The target is a Streptomyces protein containing a MerR-type helix-turn-helix domain. Its binding site is mostly helical and combines a hydrophobic patch, a short loop and several arginines.

Target sequence: MARPGDRDLAHGREDADGNIWFTVAQAAAFTGRDRQTIYSWERRGHLDRNQAREDEHGRRIYSQQQIAAAERKARHNAAEAQRVAA

The binder is a nanobody, starting from this sequence: QVQLQESGGGLVQPGGSLRLSCAASGFTFSSYLMSWVRQAPGKGLEVVSDIYVDGRYIYYADSVRGRFTISRDNAKNTLYLQMNSLKPEDTAVYYCAKFVDDPDGGIKEYRGPGTQVTVSS

Computed backbone of the complex, before any changes:
Amino acid sequence: MARPGDRDLAHGREDADGNIWFTVAQAAAFTGRDRQTIYSWERRGHLDRNQAREDEHGRRIYSQQQIAAAERKARHNAAEAQRVAA
Amino acid sequence: QVQLQESGGGLVQPGGSLRLSCAASGFTFSSYLMSWVRQAPGKGLEVVSDIYVDGRYIYYADSVRGRFTISRDNAKNTLYLQMNSLKPEDTAVYYCAKFVDDPDGGIKEYRGPGTQVTVSS
Repeated sequence: MARPGDRDLAHGREDADGNIWFTVAQAAAFTGRDRQTIYSWERRGHLDRNQAREDEHGRRIYSQQQIAAAERKARHNAAEAQRVAA
Repeated sequence: QVQLQESGGGLVQPGGSLRLSCAASGFTFSSYLMSWVRQAPGKGLEVVSDIYVDGRYIYYADSVRGRFTISRDNAKNTLYLQMNSLKPEDTAVYYCAKFVDDPDGGIKEYRGPGTQVTVSS
């Protein structure tokens, strides 16, 4: 569902130290992916739910670095699988 | 239909500079992570740099860090790569890319036809 301010979701939430944190919805906007892709990263171990924090509404949040690393790992794994399967 | 068109490649001497551009259409450019990837002769694709949707978080491959600068202009639907201090090993076809996942973890890559960069004396 496209909504006004999708780029605003992509900015996440800044803490007092300047670190950026994302809910799953915000991580999807940040990476340009669907929520289901973020869930798949959790299932595949690219994101560790045990290292997530919680916001004031009980939603799990991940750091910007965690999300970017998971996105890159998923792309690298897909590229490696294609080379092997070819 | 997603369309990506690279330009700005050419022949340049070692130590030189080039600025690549990628014109995008057929999707909401500002909502997507965009990448530059390259393919050197006889090699596979290498991701050179990513710029995330917030326009602030950026990844560079170790081989180009400090020499290349990715940027985007969402008003013009254009992705850029400023390449400085070019080396012969930077010789490659450079592609602008958009990656789209499917739910099973596969990746679909949209890329343009590419622009040749040749770094030689």

All structures and outcomes here come from computed models of the complex, with nothing measured. Numbering is sequential along each chain and follows no antibody scheme. Each mutant is built on and compared with the reference, the best design so far.

At the start, the binder's CDR2 residues Tyr52, Val53, Asp54 and Tyr57 surround target Phe30. Binder Asp50 and Asp101 form salt bridges with target Arg75 and Arg33, respectively, while Phe99 and Ile107 of CDR3 rest against Arg75.

The first mutant has asparagine in place of Asp54 and threonine in place of Asp101, and the predicted outcome for target engagement is a loss. In the reference, Asp54 hydrogen-bonds to target Gln64, and Asp101 to target Thr37. The mutant cannot be placed reliably, but threonine has no charge to pair with Arg33, which may contribute.

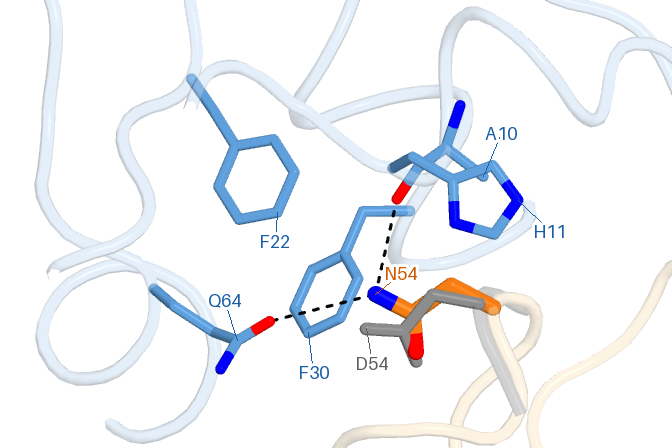
Asparagine (orange) in place of Asp54 (gray), with target residues including His11, Phe30 and Gln64 in blue. Only one of the repeated predictions is pictured each time, with dashes for its possible hydrogen bonds; a bond that most other predictions lack is treated as absent in the text.

With aspartate in place of Ser30 in CDR1, plus tyrosine in place of Asp50 and serine in place of Arg56 in CDR2, predicted recognition is far poorer. Ser30 and Arg56 only graze target Arg7 and His11, so removing the salt bridge to Arg75 is the likelier cause, though there is no dependable model to check.

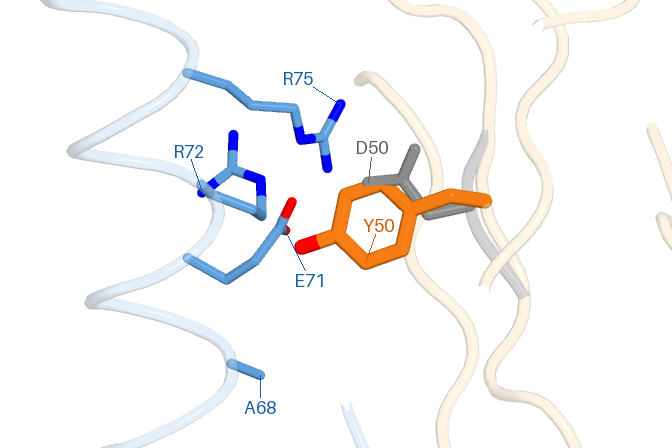
Tyrosine in place of Asp50, overlaid on the reference pose near target Glu71, Arg72 and Arg75.

Putting tyrosine in place of Leu33 in CDR1 and alanine in place of Asp50 reduces predicted affinity. Leu33 lies against target Glu71, where a larger ring may not fit, and alanine cannot pair with Arg75. The mutant's position is uncertain, and either mutation could be responsible.

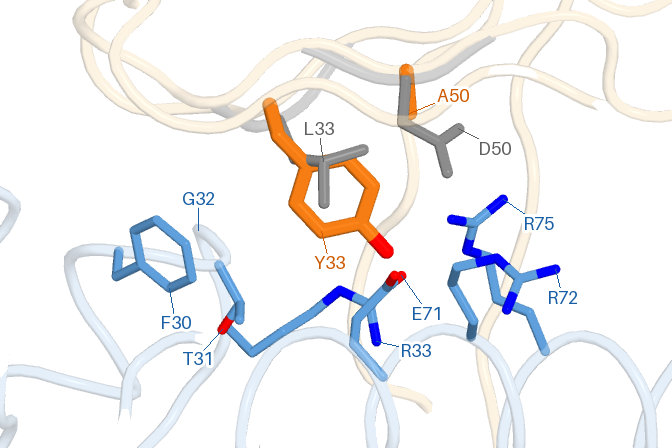
Tyrosine in place of Leu33 and alanine in place of Asp50, overlaid on the reference pose near target Thr31, Glu71 and Arg75.

With asparagine in place of Asp54, phenylalanine in place of Tyr59 and methionine in place of Phe99, modelled recognition is poorer than in the reference. The two original rings lean on target Arg72 and Arg75, respectively. Aromatic faces suit arginine's flat, charged end, so losing the ring at 99 may matter, but no reliable structure emerges.

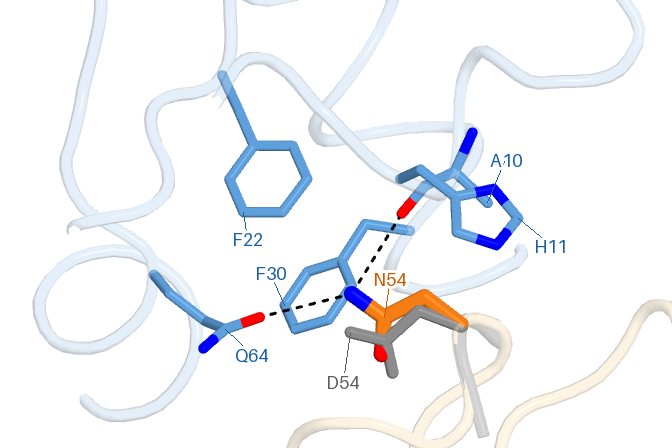
Asparagine in place of Asp54, beside target His11, Phe30 and Gln64.

If a mutant with phenylalanine in place of Tyr52, isoleucine in place of Val53 and asparagine in place of Asp101 is tested, it is expected to fall far behind the reference. It lacks the hydroxyl that bonds to target Glu71 and the Ala68 backbone, adds bulk beside Phe30 and removes the charge facing Arg33. Its binding mode is unresolved, and these effects cannot be separated.

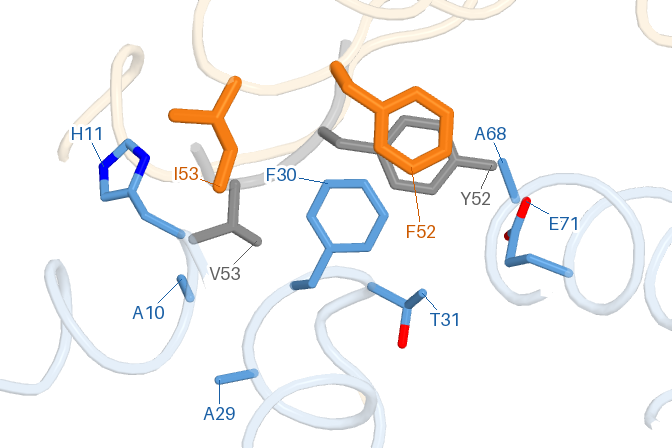
Phenylalanine in place of Tyr52 and isoleucine in place of Val53, with target Phe30, Ala68 and Glu71.

Histidine in place of Tyr32, in CDR1, is flagged as making little difference to predicted affinity. Either ring only brushes target Gly32, which may explain the tolerance, although binder Asp101 loses its packing against Arg33. The mutation is not kept.

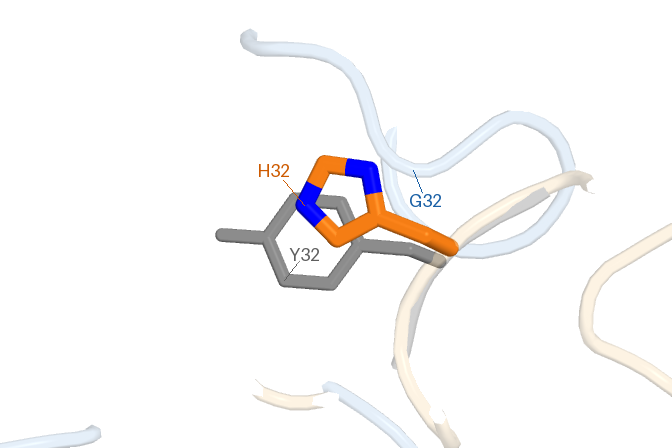
Histidine in place of Tyr32, next to target Gly32.

For tyrosine in place of Leu33 with aspartate in place of Tyr59, the computed outcome for engagement is a large loss. Aspartate could in principle attract target Arg72, but it gives up the ring that covers that residue, and tyrosine may again crowd Glu71. Both explanations are tentative without a trustworthy pose.

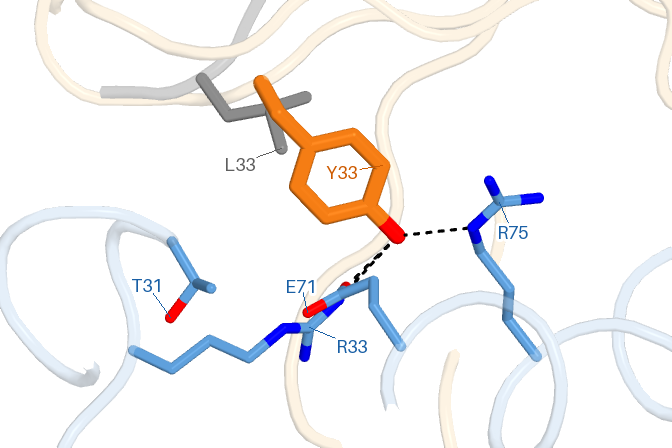
Tyrosine in place of Leu33, among target Thr31, Arg33, Glu71 and Arg75.

With glycine in place of Val53, asparagine in place of Asp54 and phenylalanine in place of Tyr57, predicted recognition is poorer. Val53 touches target Ala10, Ala29 and Phe30, while Tyr57 meets Phe30, Gln64 and Ala68. Glycine removes packing surface and may loosen the backbone hydrogen bond to Phe30, though the model is too uncertain to show this.

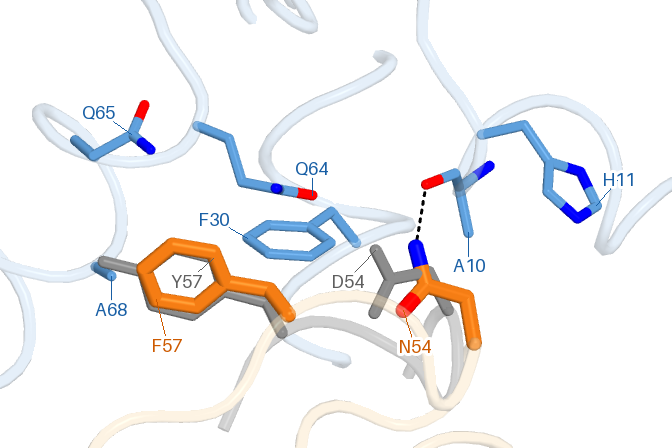
Phenylalanine in place of Tyr57 and asparagine in place of Asp54, with target His11, Phe30, Gln64 and Ala68.

Introducing asparagine in place of Asp54 and lysine in place of Ile58, both in CDR2, enhances predicted affinity. Asn54 keeps the same contacts with target His11, Phe30 and Gln64, and neither residue at 58 touches the target consistently, so the contacts do not explain the gain. It does suggest that the earlier Asn54 mutants suffer from their other mutations. This mutant becomes the reference.

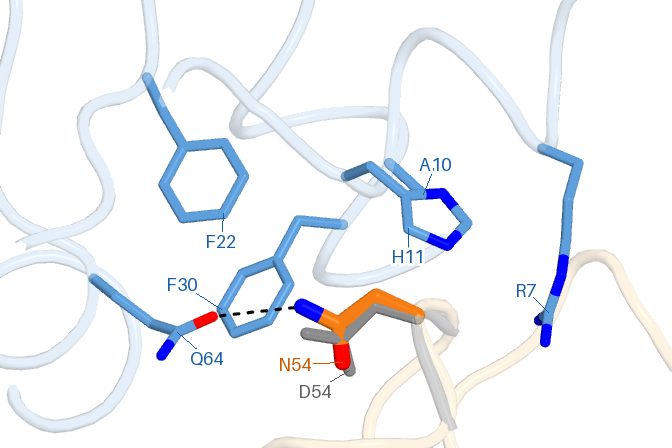
Asparagine in place of Asp54, with target Arg7, His11, Phe30 and Gln64.

With isoleucine in place of Arg56, plus leucine in place of Ile107 and methionine in place of Glu109 in CDR3, modelled recognition is improved over the reference. Leu107 stays on target Ala74 and Arg75 and trades Ala78 for Arg33. Met109 packs against target Gln82 and bonds to it through its backbone, where glutamate has no lasting contact. Position 56 still only skims His11.

The binder also shifts: its Tyr32 settles on target Gly32, and its Leu33 backbone and Ser35 gain hydrogen bonds to target Thr31 and Arg75, respectively. Binder Asp50 is no longer close to the like charge of Glu71, while Tyr52 gives up both hydrogen bonds. The gain may reflect this whole rearrangement, and all three mutations are carried forward.

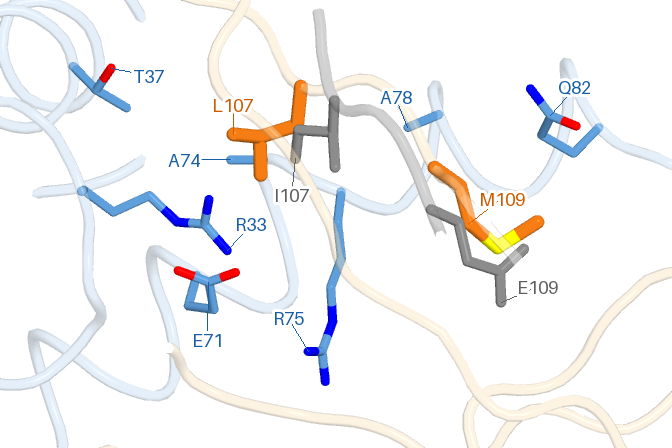
Leucine in place of Ile107 and methionine in place of Glu109, with target Arg33, Ala74, Arg75 and Gln82.

A mutant with threonine in place of Asp102, isoleucine in place of Leu107 and glycine in place of Lys108, if tested, is expected to come out about level with the reference. CDR3 positions 102 and 108 make little or no contact either way. Binder residues 101 and 107 stop packing against target Arg33, and two hydrogen bonds to the target backbone disappear, perhaps offset by a new one from binder Gly105 to Arg44. The reference stays.

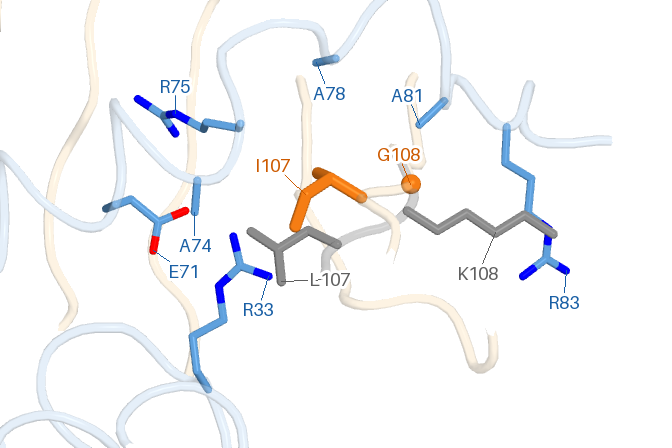
Isoleucine in place of Leu107 and glycine in place of Lys108, near target Arg33, Arg75, Ala78 and Ala81.

Threonine in place of Lys108 is flagged as a predicted affinity gain. A glancing contact with target Ala78 gives way to one with Gln82, and binder Asp101 gains packing against target Asp34. These small changes explain little, though shedding a positive charge near an arginine-rich surface may help. Thr108 joins the reference.

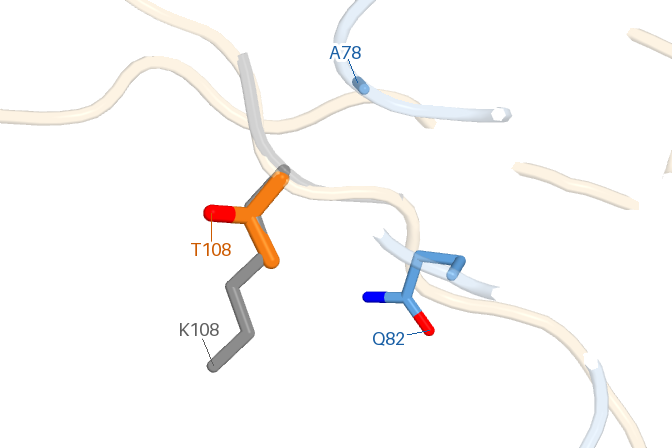
Threonine in place of Lys108, with target Ala78 and Gln82.

For leucine in place of Tyr52, the predicted outcome for engagement is a large loss. Tyrosine sits against target Phe30, Thr31 and Ala68, whereas leucine scarcely reaches the first two. CDR1 also loses contacts with target Thr31, Gly32 and Glu71, and new bonds from binder Asp104 to Arg43 and Arg44 do not compensate. Since Tyr52 already lacks its hydrogen bonds in the reference, its ring is probably what matters.

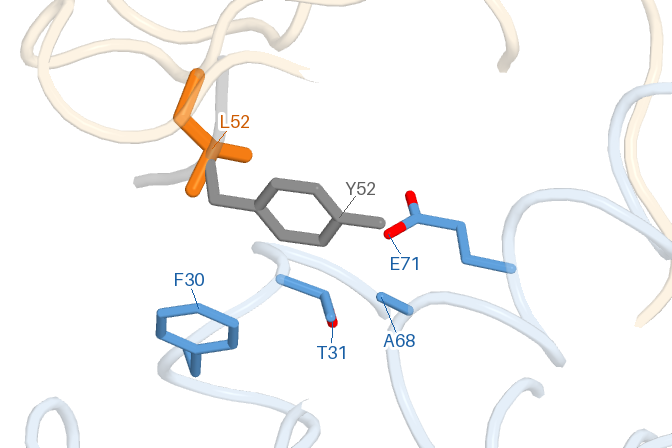
Leucine in place of Tyr52, facing target Phe30, Thr31, Ala68 and Glu71.

With asparagine in place of Tyr59 and phenylalanine in place of Asp101, computed recognition is poorer. Asn59 still meets target Arg72, and Phe101 touches Arg33, Thr37, Ala74 and Arg75 in a shifted pose. The salt bridge to Arg33 and the hydrogen bonds to target Asp34 and Thr37 are gone, suggesting that hydrophobic bulk is a poor trade here, although Asn59 may share the cost.

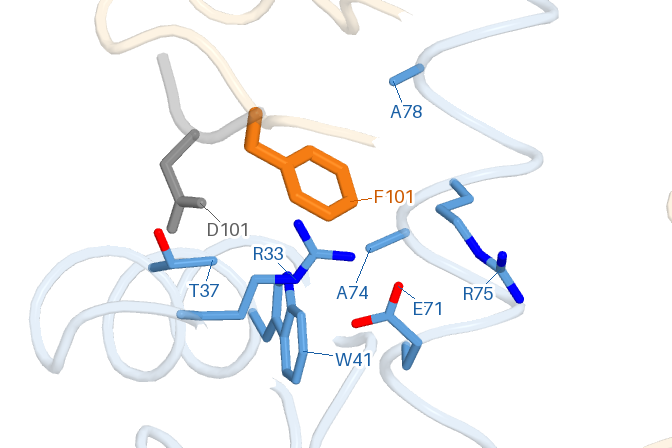
Phenylalanine in place of Asp101, with target Arg33, Thr37, Ala74 and Arg75.

Putting tyrosine in place of Phe99 and serine in place of Leu107 sharply reduces predicted affinity. Tyr99 gains a hydrogen bond to target Arg75 but loses contact with Ala78 and a backbone bond to Arg33. Ser107 bonds to Arg33 but lacks leucine's packing against Arg33, Ala74 and Arg75. The new polar contacts apparently cannot replace that buried surface.

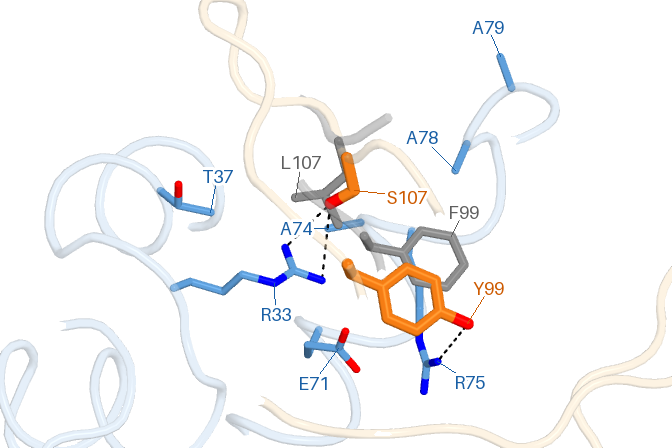
Serine in place of Leu107 and tyrosine in place of Phe99, with target Arg33, Ala74, Arg75 and Ala78.

With histidine in place of Tyr57 and aspartate in place of Gly106 in CDR3, modelled recognition is far poorer than in the reference. His57 keeps target Phe30 and Gln64 but misses Ala68, and CDR1 again loses contacts. Asp106 makes fuller contact with target Arg44, and binder Tyr52 regains its bond to Glu71. The smaller ring or the loss of glycine's flexibility may outweigh those additions.

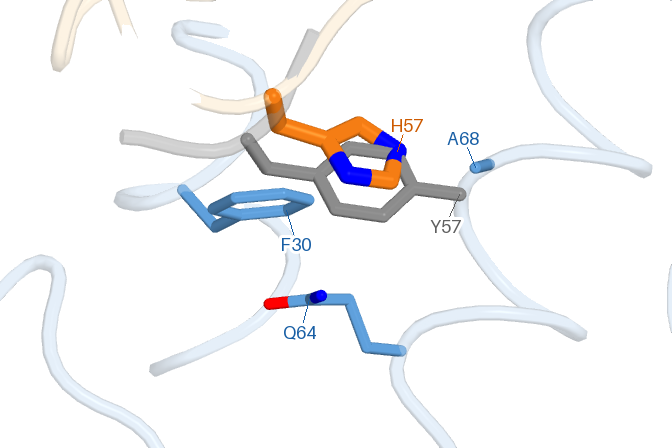
Histidine in place of Tyr57, beside target Phe30, Gln64 and Ala68.

The best design overall carries Asn54, Ile56, Lys58, Leu107, Thr108 and Met109. Its interface is modelled with confidence, and it is predicted to bind far better than the starting nanobody.

Final sequence: QVQLQESGGGLVQPGGSLRLSCAASGFTFSSYLMSWVRQAPGKGLEVVSDIYVNGIYKYYADSVRGRFTISRDNAKNTLYLQMNSLKPEDTAVYYCAKFVDDPDGGLTMYRGPGTQVTVSS

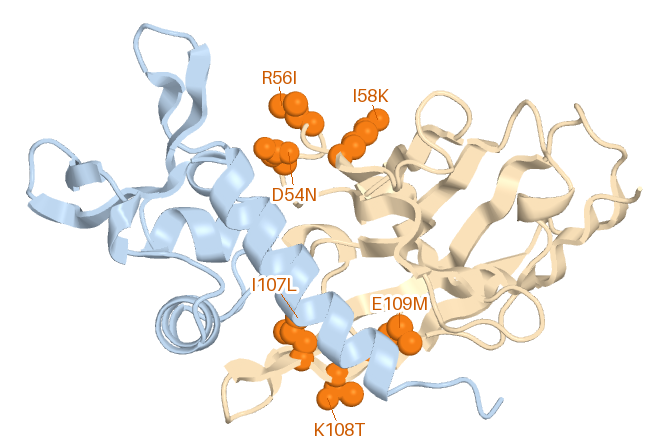
The whole final complex, with the target pale blue, the binder pale orange and the side chains that differ from the start as orange spheres.

For this target, the predictions favor a binder that covers the Phe30 and Ala68 patch with tyrosines at 52 and 57, a compact valine at 53 and a small polar residue such as asparagine at 54. Among these, the evidence is most direct for the ring at 52, as the others change only in combination. Around the target's arginines, the models favor both charge pairing and packing: aspartates at binder positions 50 and 101, aromatic rings at 59 and 99, and a branched hydrophobic residue at 107. Near target Gln82, they favor uncharged threonine and methionine at 108 and 109.

The predictions argue against shrinking the contact rings, enlarging binder Leu33 to tyrosine, removing either salt-bridging aspartate, or trading hydrophobic packing in CDR3 for side-chain hydrogen bonds.